The target is a DUF222 domain-containing protein from Kaistia.

Target sequence: MQFGPALPESNFLNHAEDLALLLETLPHRLDLVDSALAWRPEHRRQALASAAGHRDRVRLDRLASEIDRQASSAQDAVREAVRAGKLDLLWPIAALARSEIRPVIAKARDAIARSAPPEETRTERVAPDEPHVPLARSA

Starting nanobody, numbered sequentially along its chain: QLQLVESGGGLVQAGGSMRLSCAASGTISPVSMGWHRQAPGKQRELVAKIVLDTITYDDSVKGRFTISRDNTKNTVYLQMNSLKVEDTAVYYCAAVAEERGGDLYWGQGTQVTVSS

Modelled complex:
């Protein structure tokens, strides 16, 4: 069994997508603000790096850190908009999730899809053709 | 809606400093302005941004780069100090408009080259 169905890197990215969805929904569901602000990043970078193998480990760690920073920035923006009573700002904040957070998640999923096999890899040739976008969401 | 005009960039020695500017013009003010960069052979990545009053930096530039904004000119600046060869990239200004669509706009990019 190469990757299990519930690998730590998949859980991390699914968790990040949950925040992106919450943020995108806020303009229509103000009752979800507390849920969006309660979201916390997964502390699973170690597992993400080791499960993704060797080739893309550094890149995956960097992408995970960017996701965490972008998520925190969006949460701060929501907090500020609510505190200031400027709820119309939730619309462009939701757009930030679509245009800035989801693309980083997509990059990380693509990097995982290209990751080497479980134990070790001796290949540097499997150069893929230009694939269809394996991830549906890009800003 | 928004047009972004970048200025600055060029060649600089490692350890040096450089300042980038990006002016937003159009009928709508931006809610977010910031900088991304794309090094040769790499994907574009966030460097720094301001969303409302919140500033965010990538860990690799924190302490060396400073983003600031002049709201009277809808202009964002990136002061880059202690430059390293790995900071070499095309730097792109990005902005999200304060509108319901919240479209993301990009500048054309400016090259920053840090020589050792």
């Amino acid at each position: 069994m190469q990757f299990g169905p519930a690998l730590p890197e998949s859980n991390f990215l699914n968790h990040a997508e949950d925040l992106a969805l919450l943020l995108e929904t806020l303009p229509h569901r103000l009752d979800l603000v507390d849920s969006a602000l309660a979201w916390r990043p997964e502390h699973r970078r170690q597992a993400l790096a080791s499960a993704a193998g060797h080739r893309d480990r550094v890149r995956l760690d960097r992408l995970a850190s960017e996701i965490d920073r972008q998520a925190s920035s969006a949460q701060d923006a929501v907090r500020e908009a609510v505190r200031a009573g400027k709820l119309d700002l939730l619309w462009p904040i939701a757009a930030l999730a679509r245009s800035e957070i989801r693309p980083v998640i997509a990059k990380a999923r693509d990097a995982i899809a290209r990751s080497a096999p479980p134990e070790e890899t001796r290949t540097e040739r499997v150069a893929p053709d230009e694939p269809h976008v394996p991830l549906a969401r890009s800003a | 809606q928004l047009q972004l005009v970048e200025s600055g960039g060029g060649l600089v020695q490692a350890g040096g400093s450089m300042r980038l500017s990006c002016a937003a013009s159009g009928t709508i003010s931006p809610v977010s302005m910031g900088w991304h960069r794309q090094a040769p052979g790499k994907q574009r990545e966030l460097v720094a941004k301001i969303v409302l009053d919140t500033i965010t930096y990538d860990d690799s530039v924190k302490g060396r780069f400073t983003i600031s904004r002049d709201n009277t000119k809808n202009t964002v600046y990136l002061q880059m100090n202690s430059l390293k060869v790995e900071d070499t990239a095309v730097y792109y200004c990005a902005a999200v408009a304060e509108e319901r669509g919240g479209d993301l706009y990009w500048g054309q990019g400016t090259q920053v080259t840090v020589s050792s």

All structures and outcomes described here are computed predictions, and none has been measured in the laboratory.

The first mutant carries R100P in CDR3, where the binder's Arg100 lies against Trp91 of the target. This replacement is predicted to weaken binding greatly, and the complex can no longer be modelled with confidence. Arginine can lay its flat, positively charged end across an aromatic ring, an interaction that is probably lost here. Proline may also distort the loop.

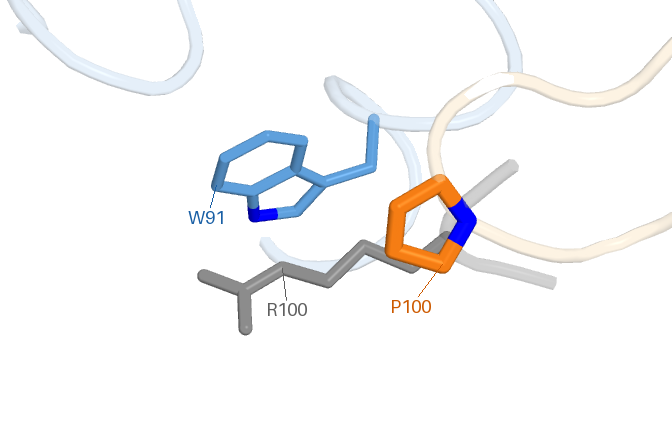
R100P beside target Trp91, with the old side chain in gray, the new one in orange and the target in blue. Each close-up shows one of several predicted models, with close polar atoms joined by dashes; the description keeps to bonds found in a majority of the models.

The next mutant combines E99K with R100I. In the parent sequence, Glu99 only grazes target Trp91 and Pro92, while Arg100 rests on Trp91. The pair is predicted to impair binding severely. No reliable pose emerges, which suggests that a hydrophobic side chain cannot stand in for arginine, although the neighbouring charge reversal may contribute.

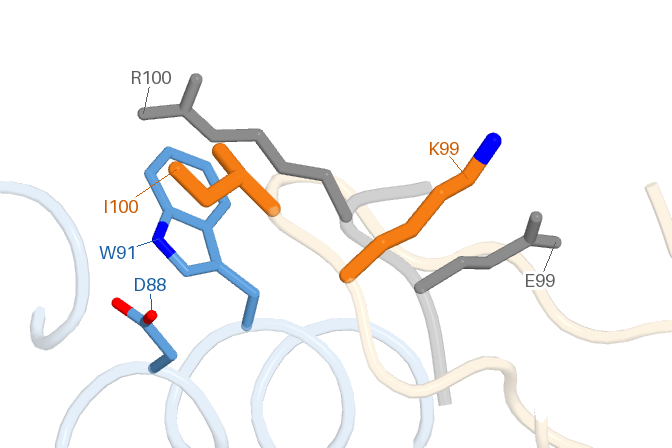
E99K and R100I, with target Asp88 and Trp91.

D58S and R100E alter separate loops: Asp58 in CDR2 forms a salt bridge with target Arg69, and Arg100 in CDR3 meets target Trp91. Together they are predicted to weaken binding sharply, leaving the nanobody's placement uncertain. Serine cannot keep the salt bridge and glutamate reverses the charge beside the ring, so either could be responsible.

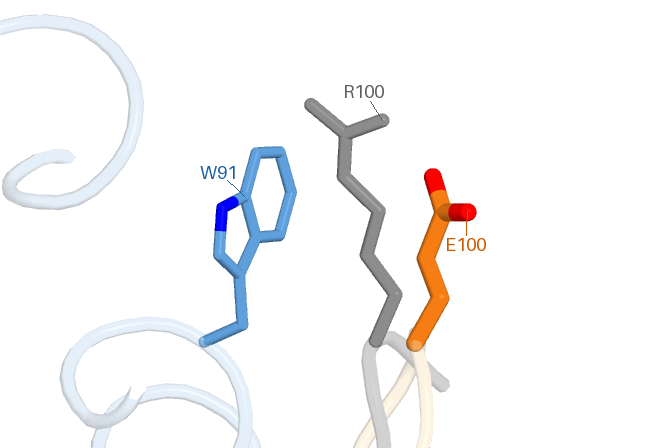
R100E near target Trp91, with the mutant laid onto the parent's pose.

A97M lengthens a CDR3 residue, Ala97, that makes only marginal contact with target Pro92. The replacement is predicted to impair binding greatly. With no dependable model of the complex, the contacts offer no explanation, but methionine might crowd its surroundings and shift the loop.

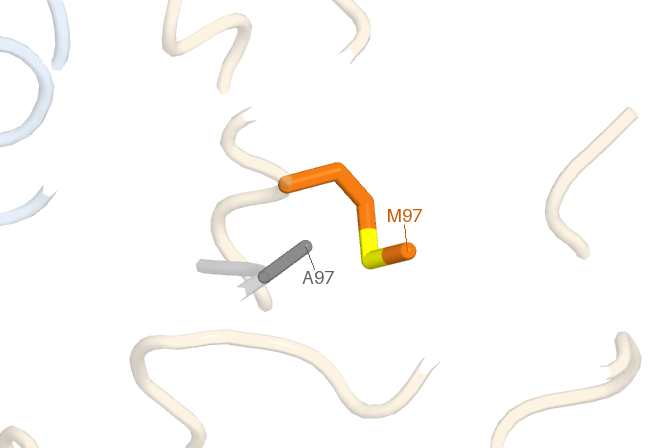
A97M in the binder's CDR3.

In D58K, lysine replaces the aspartate that pairs with target Arg69. Binding is predicted to weaken drastically, and no trustworthy arrangement is found. The likely cause is electrostatic, since an attraction to Arg69 would give way to repulsion between positive charges.

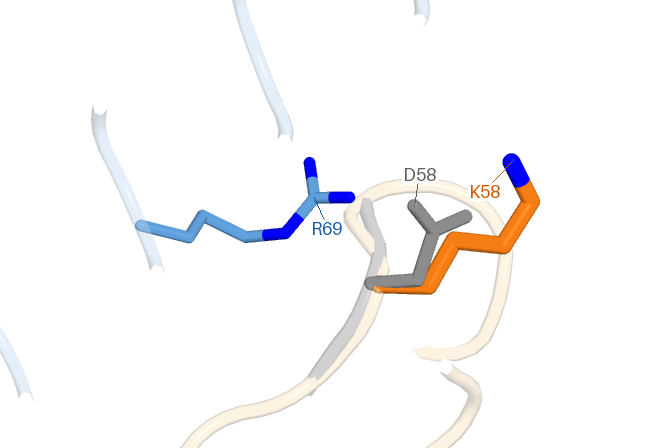
D58K beside target Arg69.

Another mutant joins V51I to R100P. Val51 in CDR2 sits against target Ala77 and Leu96, and Arg100 against target Trp91. This combination is predicted to impair binding severely and yields no convincing complex. Because R100P has such an effect alone, the result says little about isoleucine at position 51.

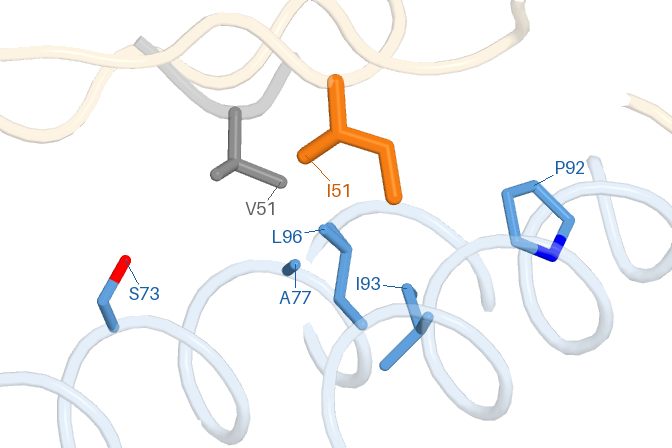
V51I among target Ser73, Ala77, Pro92, Ile93 and Leu96.

E98S with R100P changes both the binder's Glu98, which leans on target Leu89, and the arginine at target Trp91. The mutant is predicted to bind far more weakly than the parent sequence, and its contacts cannot be assigned. Proline again suffices to explain the loss, masking any effect of serine.

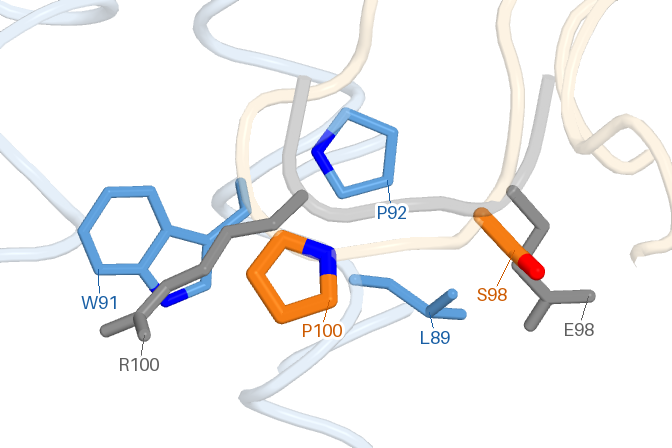
E98S and R100P, with target Leu89, Trp91 and Pro92.

Y57D replaces a CDR2 tyrosine that just brushes target Arg69. It is predicted to leave binding essentially unchanged, so the parent sequence is kept. Asp57 makes a backbone hydrogen bond with Arg69, and the binder's Asp59 gains a hydrogen bond to target Ser65. These bonds apparently bring little net benefit, and the tyrosine ring seems dispensable.

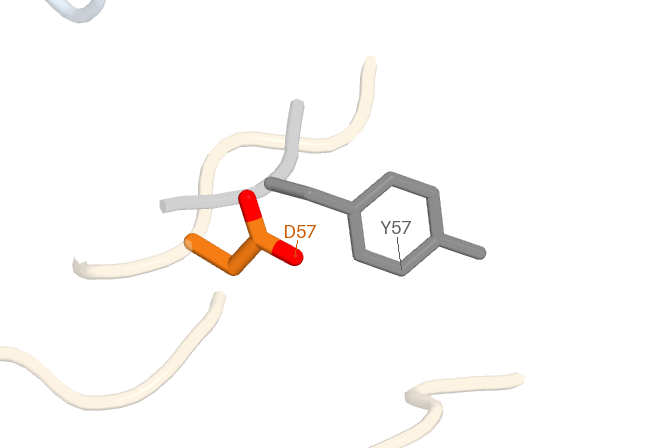
Y57D in the binder's CDR2.

R100E is now made alone, changing only the arginine that lies on target Trp91. It is predicted to weaken binding greatly, with no well-defined complex. This replacement could therefore account for the earlier result with D58S. It also suggests that the trouble at position 100 goes beyond proline's rigidity, as a carboxylate is a poor partner for an electron-rich ring face.

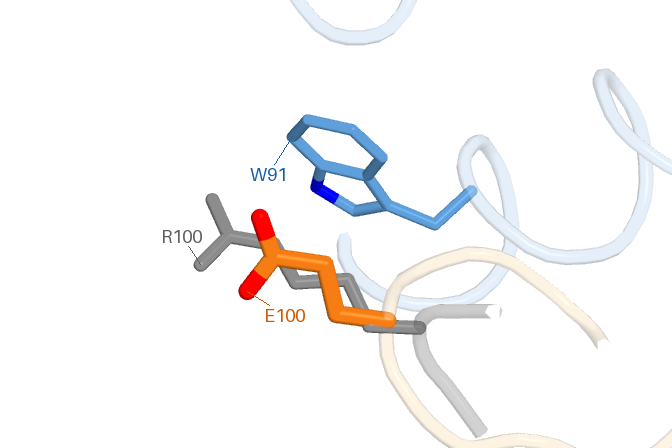
R100E beside target Trp91.

S32Y and L52Y introduce aromatic rings into CDR1 and CDR2. Ser32 touches target Leu96, while Leu52 nestles against target Ala77, Glu80 and Leu89. The replacements are predicted to impair binding heavily, and the nanobody cannot be placed reliably. One or both tyrosines may be too bulky for this helical surface.

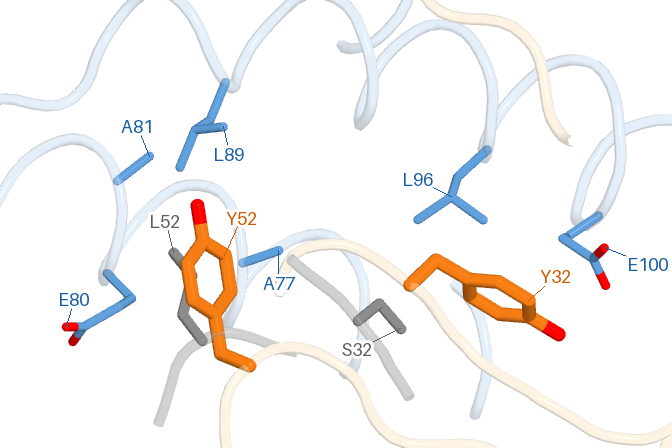
S32Y and L52Y, with target Ala77, Glu80, Ala81, Leu89, Leu96 and Glu100.

K49H is paired with V96Y. Lys49 in CDR2 forms a hydrogen bond to target Gln70 and a salt bridge with target Glu100, and Val96 in CDR3 contacts target Leu96. A large weakening of binding is predicted, and the new contacts are unresolved. Histidine, shorter and mostly neutral, may miss lysine's partners, or tyrosine may overfill valine's space.

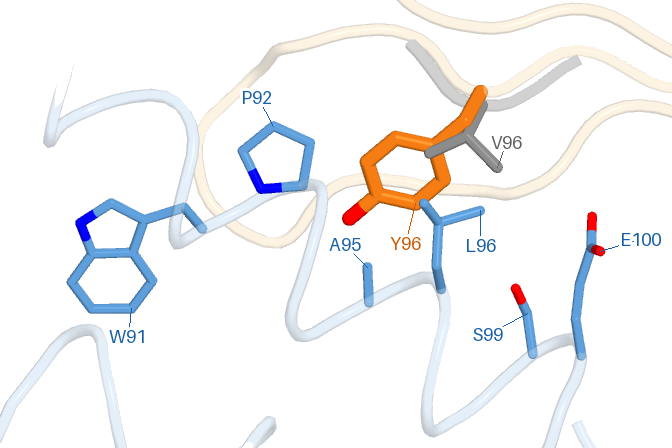
V96Y laid onto the parent's pose, with target Trp91, Pro92, Ala95, Leu96, Ser99 and Glu100.

L52I and R100N replace the leucine beside target Ala77, Glu80 and Leu89 and the arginine on target Trp91. They are predicted to weaken binding greatly, again without a credible pose. Asparagine lacks arginine's reach and charge, which may be explanation enough, so the effect of isoleucine remains unknown.

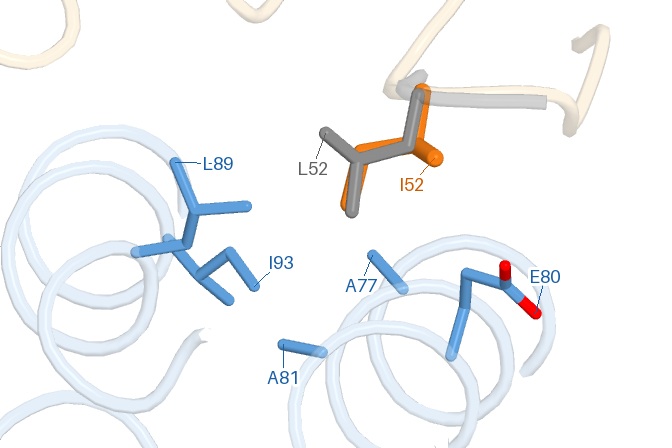
L52I among target Ala77, Glu80, Ala81, Leu89 and Ile93.

L52R changes the same leucine, while the accompanying V96I enlarges the valine that meets target Leu96. This pair is predicted to impair binding severely, and the binding geometry is uncertain. A charge may be unwelcome beside the nonpolar Ala77 and Leu89 of the target, despite the nearby Glu80, or isoleucine may crowd Leu96.

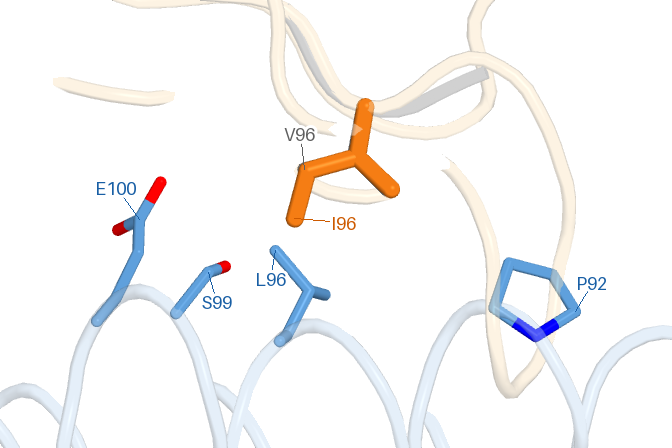
V96I laid onto the parent's pose, with target Pro92, Leu96, Ser99 and Glu100.

The following mutant carries L52M and E99D. Leu52 contacts target Ala77, Glu80 and Leu89, whereas Glu99 skims target Trp91 and Pro92. The replacements are predicted to strengthen binding greatly, and both enter the parent sequence. Met52 keeps leucine's partners and also reaches target Ala81. Asp99 remains peripheral, and the binder's Ser32 loses its contact with target Leu96. Flexible, unbranched methionine plausibly fits the helical surface better, but neither replacement is tested alone, so the gain belongs to the pair.

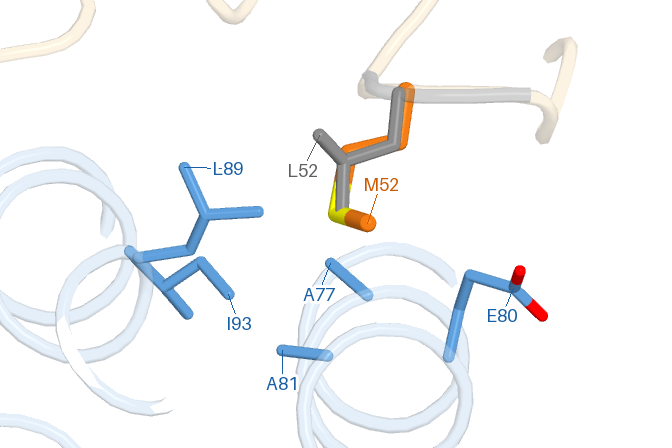
L52M among target Ala77, Glu80, Ala81, Leu89 and Ile93.

On this new parent, D53S replaces a CDR2 aspartate whose negative charge lies near that of target Glu80. It is predicted to improve binding and is carried forward. Ser53 forms hydrogen bonds with Glu80, involving both backbone and side chain. The benefit probably comes from exchanging charge repulsion for a favorable polar contact.

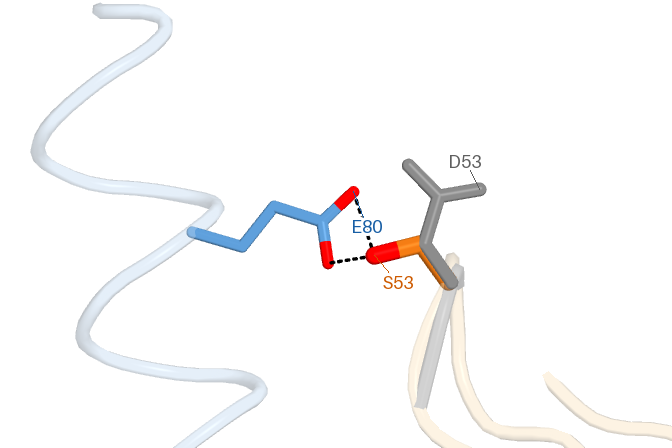
D53S beside target Glu80, with the previous binder laid onto the new pose.

E98R and R100L move the arginine along CDR3, replacing Glu98 at target Leu89 and Arg100 at target Trp91. Relative to the updated parent sequence, they are predicted to weaken binding sharply. No secure model of the complex results. Leucine presumably cannot reproduce arginine's interaction with the ring, though the charge reversal at position 98 may do its own harm.

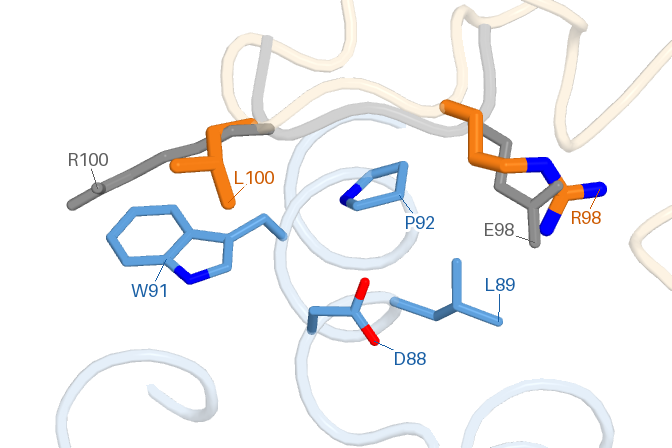
E98R and R100L, with target Asp88, Leu89, Trp91 and Pro92.

G101S adds a small side chain to CDR3 at Gly101, which lightly touches target Ala95 and Arg98. Binding is predicted to stay about the same, and glycine is retained. Serine makes equally faint contact with those residues, suggesting that this position lies at the fringe of the interface.

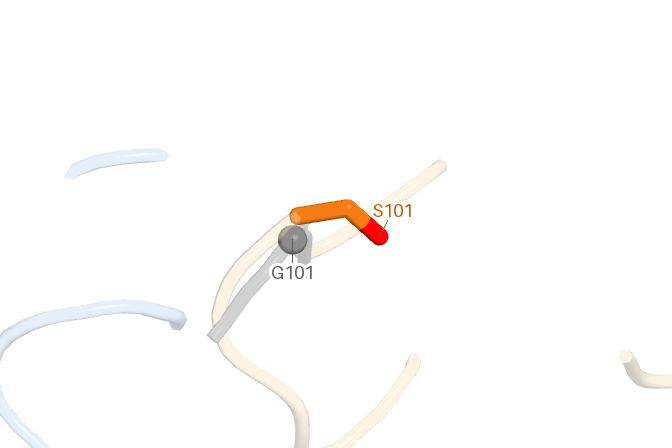
G101S in the binder's CDR3.

The best design overall carries L52M, D53S and E99D. Its interface is modelled with confidence, and it is predicted to bind far more strongly than the starting nanobody.

Final sequence: QLQLVESGGGLVQAGGSMRLSCAASGTISPVSMGWHRQAPGKQRELVAKIVMSTITYDDSVKGRFTISRDNTKNTVYLQMNSLKVEDTAVYYCAAVAEDRGGDLYWGQGTQVTVSS

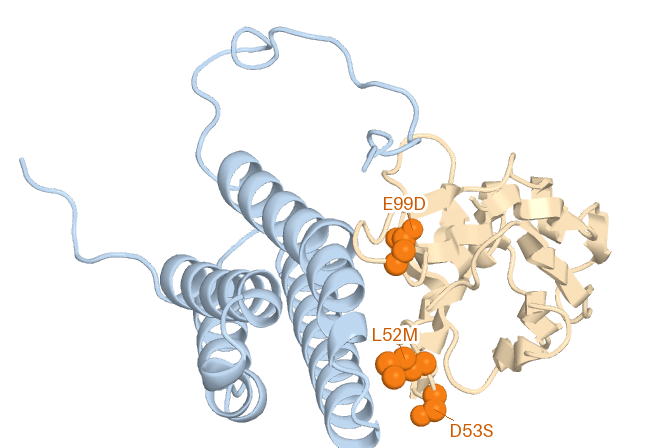
The final complex, with the target in pale blue, the binder in pale orange and side chains that differ from the start as orange spheres.

The predictions favor a binder that covers the target's helices with moderately sized nonpolar side chains: Val31 on target Pro92, Val51 and Val96 on target Leu96, and Met52 against target Ala77, Glu80, Ala81 and Leu89. Methionine is favored in the company of Asp99. In CDR3, Glu98 rests on target Leu89, and arginine is preferred at position 100, against target Trp91. Every mutant lacking that arginine is predicted to bind much more weakly.

Around this packing, the predictions favor complementary polar groups. The binder's Asp58 and Asp59 pair with target Arg69, Lys49 hydrogen-bonds to target Gln70, and a small, neutral hydrogen-bonding residue at position 53 suits target Glu80. Framework residues Gln43 and Arg44 add contacts with target Lys107, while positions 57 and 101 tolerate the replacements tried.

The features to avoid are loss of Arg100, a positive charge at position 58, a negative charge at 53 and a long side chain such as methionine at 97. Tyrosine at 32, 52 or 96 and arginine at 52 also look unfavorable, although that evidence comes only from double mutants.